Student: The target is a bacterial lysozyme inhibitor, with this sequence: MKKAFLFAALATIPTICLATPTLASVYIQYYNKDSQKYVMKAQMDGSTKEVTFDSSRTAAATIQGSGKVAIIETPCGKVEIKDNSKIEIKDGCIKVL

The starting antibody Fv, with its heavy (HC) and light (LC) chains each numbered sequentially, is: VH: EVQLVQSGAEVKKPGSSVKVSCKASGYTSDYVFIHWVRQAPGQGLEWIGEINIDNGDPKYNQKFKDRATLTVDKSTSTAYMELSSLRSEDTAVYYCARSSFEYAPLVLHVWGQGTLVTVSS VL: DIQMTQSPSSVSASVGDRVTITCKASQSIESFLAWYQQKPGKSPKLLIYKGNNLASGVPSRFSDSGSGTDFTLTISSLQPEDFATYFCQQTKSLPLTFGGGTKVEIK

Tutor: All structures and binding effects here are computed predictions that only experiments could confirm.

Student: What happens with HC Phe33 to Asn, HC Phe101 to Tyr, LC Phe32 to Tyr and LC Leu94 to Phe together?

Tutor: That variant scores far below its parent, the starting design. In the parent, HC Phe101 in CDR-H3 lies against target Gln29, Tyr30, Tyr31, Thr58, Lys86 and Leu97, and the other two phenylalanines also pack against the target. Making them more polar may spoil that packing, but the variant has no reliable pose, and no single substitution can be blamed.

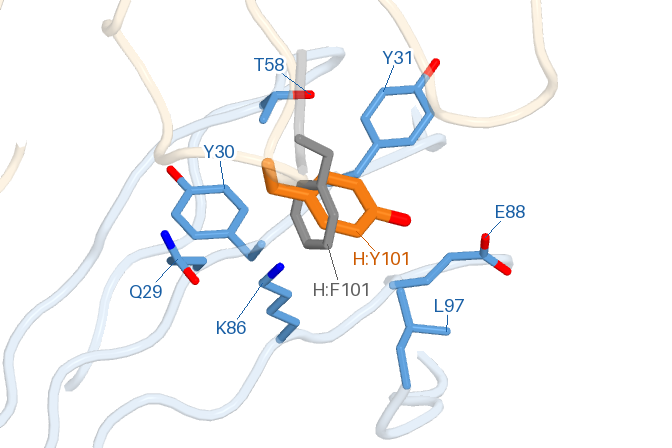
HC Phe101 to Tyr, with the old side chain gray, the new one orange, and target residues including Gln29, Tyr31 and Lys86 blue. Here and below, any dashes link polar atoms that lie close in one sampled model; only those that persist from model to model count as bonds in the text.

Student: And HC Asp57 to Glu alone, in CDR-H2?

Tutor: It scores about level with the parent, which stays. Aspartate makes no lasting contact, and glutamate, carrying the same charge one carbon farther, only grazes target Tyr31.

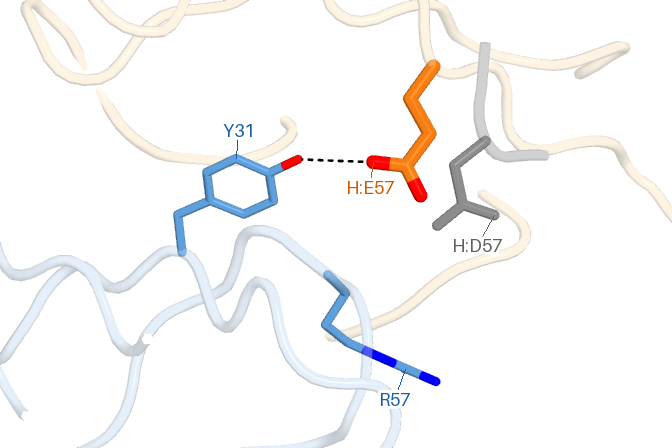
HC Asp57 to Glu beside target Tyr31 and Arg57.

Student: What about HC Tyr31 to Trp, Asp57 to Glu, Phe101 to Tyr and Tyr103 to Ile?

Tutor: This set scores below the parent. HC Tyr31, in CDR-H1, rests against target Tyr31, Glu88 and Leu97 and hydrogen-bonds to Glu88. Tryptophan is bulkier and lacks the hydroxyl, so it may fit poorly, though the pose is uncertain and HC Phe101 changes too.

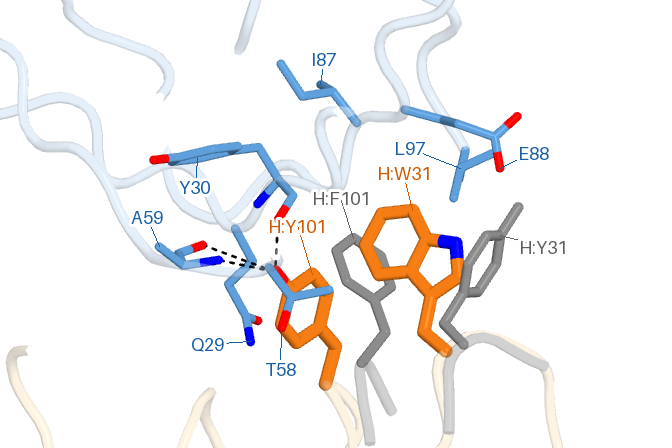
HC Phe101 to Tyr and Tyr31 to Trp, with target Gln29, Glu88 and Leu97.

Student: How do HC Tyr31 to Ala, Phe33 to Arg, Asn52 to Gln and Asp57 to Leu fare?

Tutor: Together they score far below the parent. There, target Tyr31 is met by the CDR-H1 rings of HC Tyr31 and Phe33 and a hydrogen bond from HC Asn52 in CDR-H2. Replacing them all plausibly dismantles that cluster, but the new contacts cannot be placed.

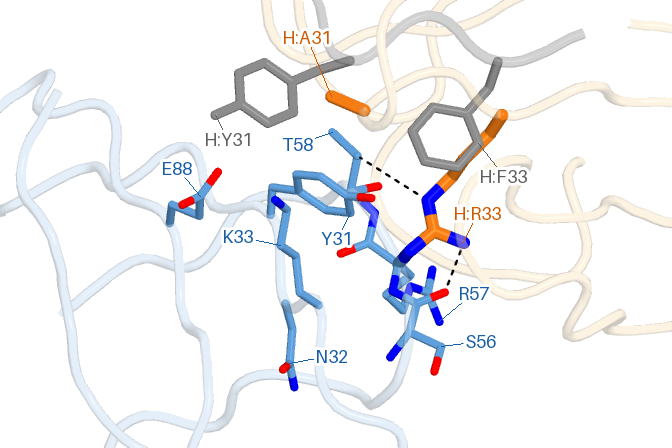
HC Phe33 to Arg and Tyr31 to Ala, with target Tyr31, Thr58 and Glu88.

Student: Suppose the substitutions are HC Tyr31 to Asn and Asp57 to Tyr?

Tutor: The pair scores below the parent. Asparagine can hydrogen-bond, but is probably too short to reach target Glu88 or cover Leu97 as tyrosine does. Without a dependable pose, the part played by HC Tyr57 is unknown.

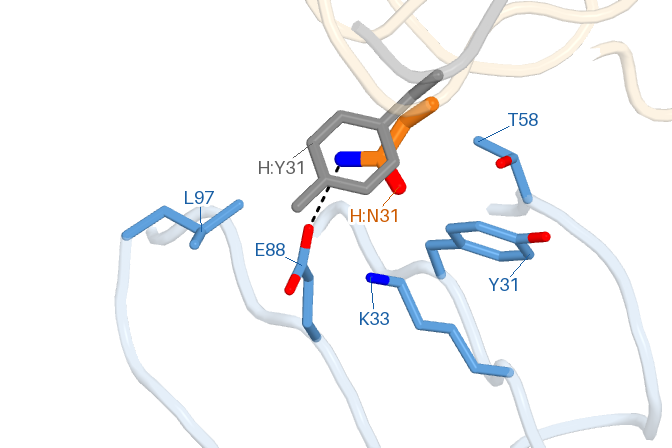
HC Tyr31 to Asn near target Tyr31, Glu88 and Leu97.

Student: What about HC Phe101 to Ile on its own?

Tutor: It scores below the parent. Isoleucine is still hydrophobic, so shape is the likely issue: a short, branched chain may not span the patch around target Gln29, Tyr30, Thr58, Lys86 and Leu97 as phenylalanine's flat, nonpolar ring does. Its own contacts are uncertain.

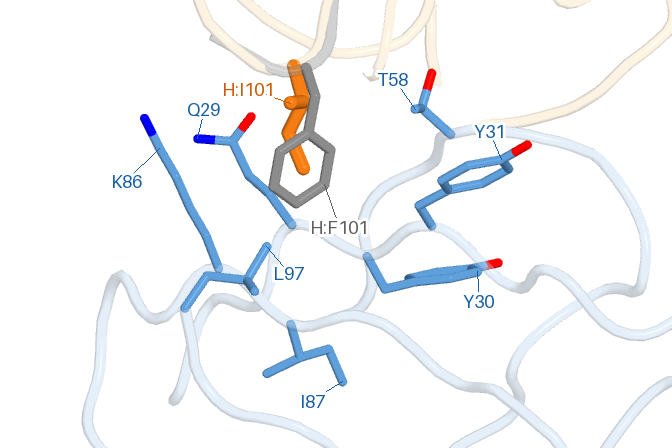
HC Phe101 to Ile, overlaid on the parent's pose, with target Gln29, Tyr30, Lys86 and Leu97.

Student: And HC Tyr31 to Leu with LC Leu94 to Phe?

Tutor: That also scores below the parent, with no settled pose. Leucine at HC 31 offers a hydrophobic surface but cannot hydrogen-bond to target Glu88. LC Leu94, in CDR-L3, has no stable contact to lose, although a larger side chain there could carry its own cost.

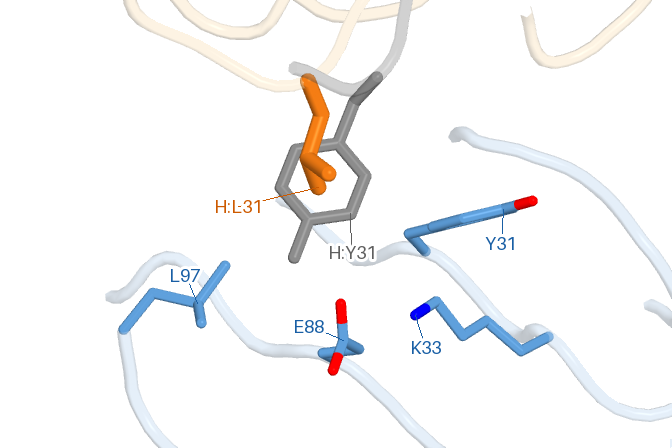
HC Tyr31 to Leu with target Tyr31, Glu88 and Leu97.

Student: What does LC Phe32 to Leu do, in CDR-L1?

Tutor: It scores about even with the parent and is not kept. Leucine packs against target Tyr27 and Ala60 just as phenylalanine does, suggesting that this spot accepts a hydrophobic side chain without needing an aromatic one.

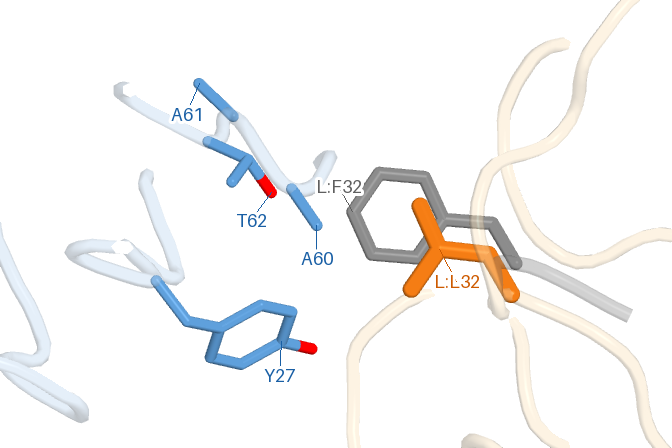
LC Phe32 to Leu with target Tyr27, Ala60 and Thr62.

Student: What about HC Ala104 to His, in CDR-H3?

Tutor: It scores above the parent and replaces it. Alanine only brushes target Gln29, whereas histidine reaches target Tyr27, lying against it and forming a hydrogen bond. A polar ring suits both the face and the hydroxyl of a tyrosine, which probably explains the gain.

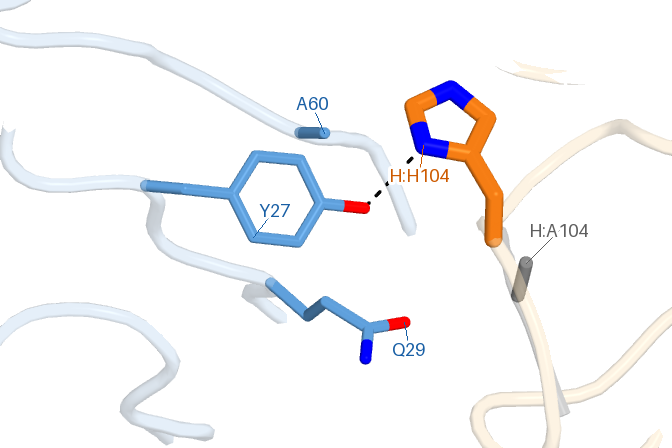
HC Ala104 to His with target Tyr27, Gln29 and Ala60.

Student: How about HC Tyr31 to Trp, Asn55 to Phe and Lys59 to Gln, plus LC Phe32 to Trp?

Tutor: The variant scores far below the new parent. It replaces side chains that hydrogen-bond to target Glu88 and Tyr31, along with those touching target Ser56 and Tyr27. Lost bonds and added bulk are plausible causes, but no clear pose emerges.

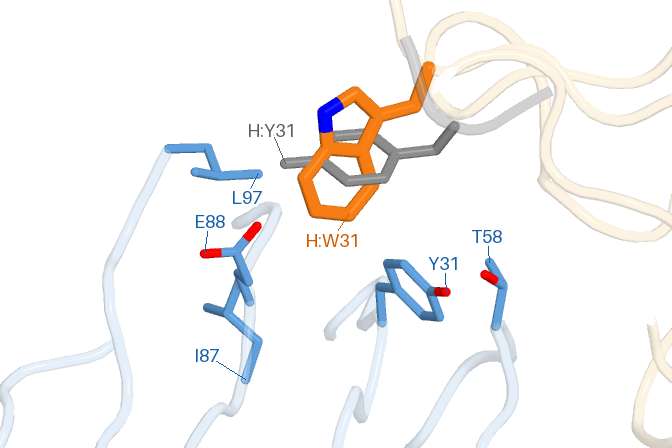
HC Tyr31 to Trp with target Tyr31, Glu88 and Leu97.

Student: And HC Asn55 to Ile with HC Phe101 to Asp?

Tutor: These score below the parent. HC Asp101 forms a salt bridge with target Lys86 but gives up the rest of the ring's packing. Target Tyr31 also loses its hydrogen bonds from HC Asn55 and Asn52 and its contact with HC Phe33. The charge pair apparently cannot repay those losses.

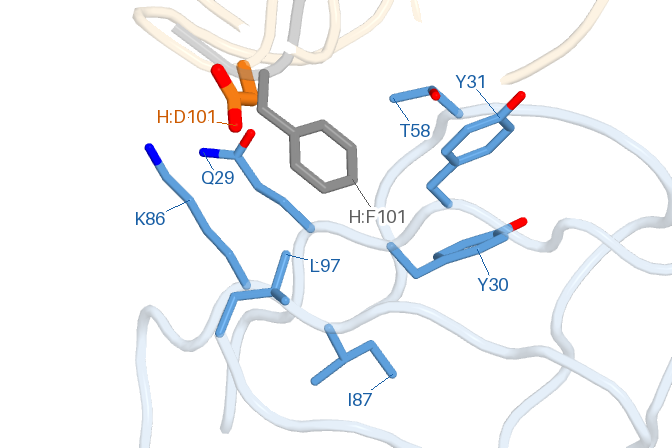
HC Phe101 to Asp with target Gln29, Tyr31 and Lys86.

Student: What comes of HC Phe33 to His, HC Asp57 to Glu, LC Ser31 to Ile and LC Leu96 to Tyr?

Tutor: This variant scores above the parent, and all four carry forward. HC His33 trades packing against target Tyr31 for Arg57 and hydrogen-bonds to the Thr58 backbone. HC Glu57 bonds to target Ser56, LC Tyr96 in CDR-L3 bonds to target Arg57, and LC Ile31 meets target Tyr27. The unchanged HC Glu50 gains a salt bridge to target Arg57. Some contacts disappear, including HC Asn55's bond to target Tyr31, but the new polar network seems to outweigh them.

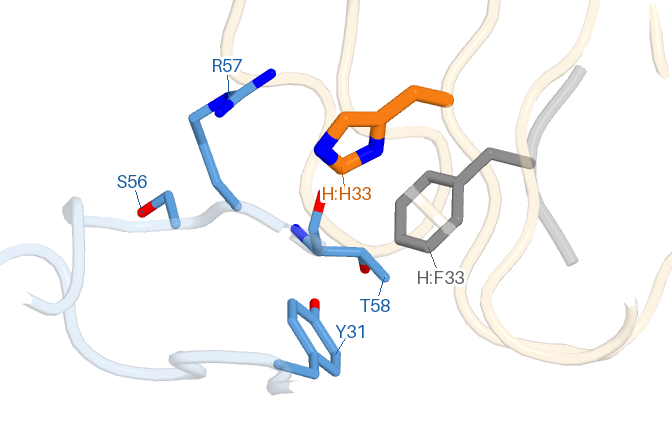
HC Phe33 to His with target Tyr31, Ser56, Arg57 and Thr58.

Student: What about HC Glu102 to Asp and Pro105 to Gly, both in CDR-H3?

Tutor: Scoring above the parent, the pair is kept. The contacts do not readily explain why: HC position 102 holds no lasting contact either way, glycine gives up proline's packing against target Gln29, Thr58 and Ala59, and HC His104 loses its hydrogen bond. A more flexible loop may let HC Leu106 settle against target Gln29, as it now does.

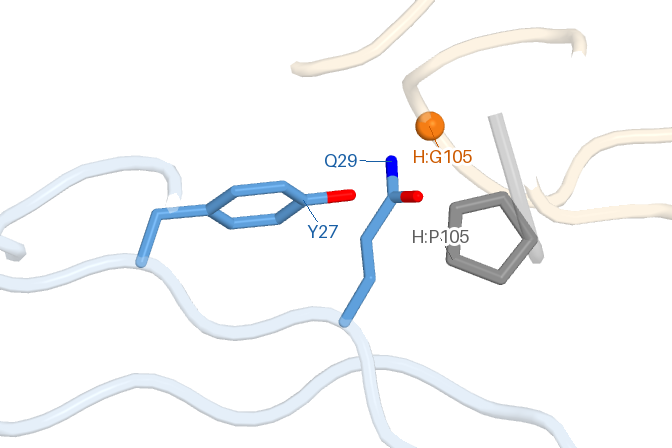
HC Pro105 to Gly, with the old binder overlaid on the new pose, near target Tyr27 and Gln29.

Student: And HC Tyr31 to Ala with LC Glu30 to Tyr, Phe32 to Tyr and Tyr96 to Gln?

Tutor: That scores far below the parent. The pose shifts, HC Ala31 no longer reaches target Glu88 or Leu97, and LC Gln96 drops the bond to target Arg57. The new tyrosines hydrogen-bond to target Ser25 and Thr62, but apparently do not compensate.

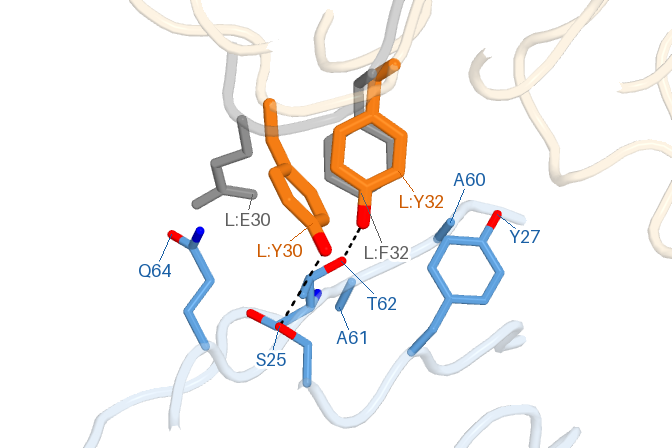
LC Phe32 to Tyr and Glu30 to Tyr with target Ser25, Tyr27 and Thr62.

Student: How do HC Ser100 to Asp, HC Tyr103 to Lys, LC Phe32 to Leu and LC Gly51 to Ala fare?

Tutor: They score above the parent and carry forward, for reasons the contacts leave unclear. HC Asp100 only skims target Gln29, and neither HC Lys103 nor LC Ala51 in CDR-L2 makes a lasting contact. LC Leu32 keeps target Tyr27 and Thr62 but loses Ala60 and Ala61.

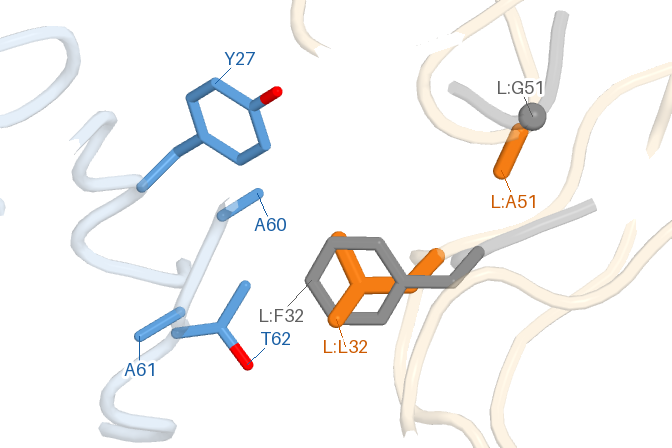
LC Phe32 to Leu and Gly51 to Ala with target Tyr27, Ala60 and Thr62.

Student: What about HC His33 to Phe with LC Ile31 to Ser, Leu32 to Phe and Tyr96 to Leu?

Tutor: Restoring those starting residues scores far below the parent. The pose moves, and target Arg57 loses HC His33, HC Glu50 and LC Tyr96 as partners. Hydrogen bonds to the target's Ser56 and Thr58 backbones go too. Both phenylalanines still pack against the target, which suggests packing cannot stand in for that polar network.

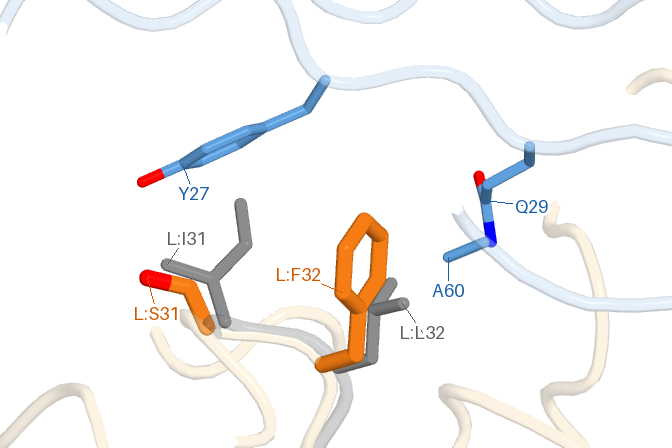
LC Leu32 to Phe and Ile31 to Ser, with the old binder overlaid on the new pose, near target Tyr27, Gln29 and Ala60.

Student: Which design is best overall?

Tutor: The current parent, which scores far above the start and has a confidently predicted interface: VH: EVQLVQSGAEVKKPGSSVKVSCKASGYTSDYVHIHWVRQAPGQGLEWIGEINIDNGEPKYNQKFKDRATLTVDKSTSTAYMELSSLRSEDTAVYYCARSDFDKHGLVLHVWGQGTLVTVSS VL: DIQMTQSPSSVSASVGDRVTITCKASQSIEILLAWYQQKPGKSPKLLIYKANNLASGVPSRFSDSGSGTDFTLTISSLQPEDFATYFCQQTKSLPYTFGGGTKVEIK

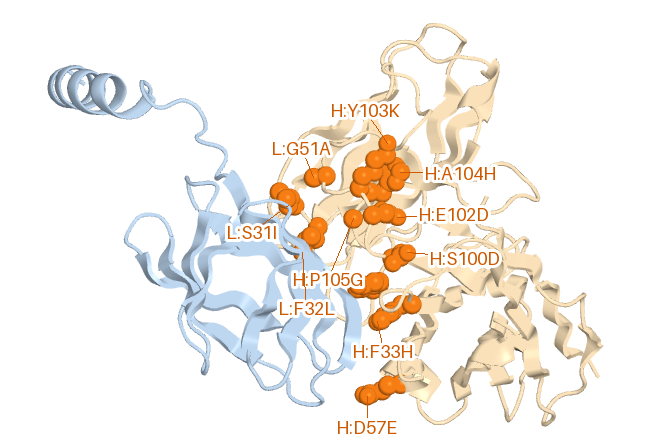
The final complex, with the target pale blue, the binder pale orange and side chains that differ from the start as orange spheres.

Student: So what does this target want from a binder?

Tutor: The predictions favor aromatic rings at HC Phe101, across target Gln29, Lys86 and Leu97, and at HC Tyr31, bonded to target Glu88, although that tyrosine is never changed alone. They favor polar partners around target Ser56, Arg57 and Thr58, supplied as a group by HC His33, Glu50, Asn52 and Glu57 and LC Tyr96. Near target Tyr27, leucine or phenylalanine serves at LC 32, and histidine scores above alanine at HC 104, though its hydrogen bond does not persist. The predictions argue against isoleucine at HC 101, and against combinations that replace HC Tyr31 or Phe101 or strip target Arg57 of its partners.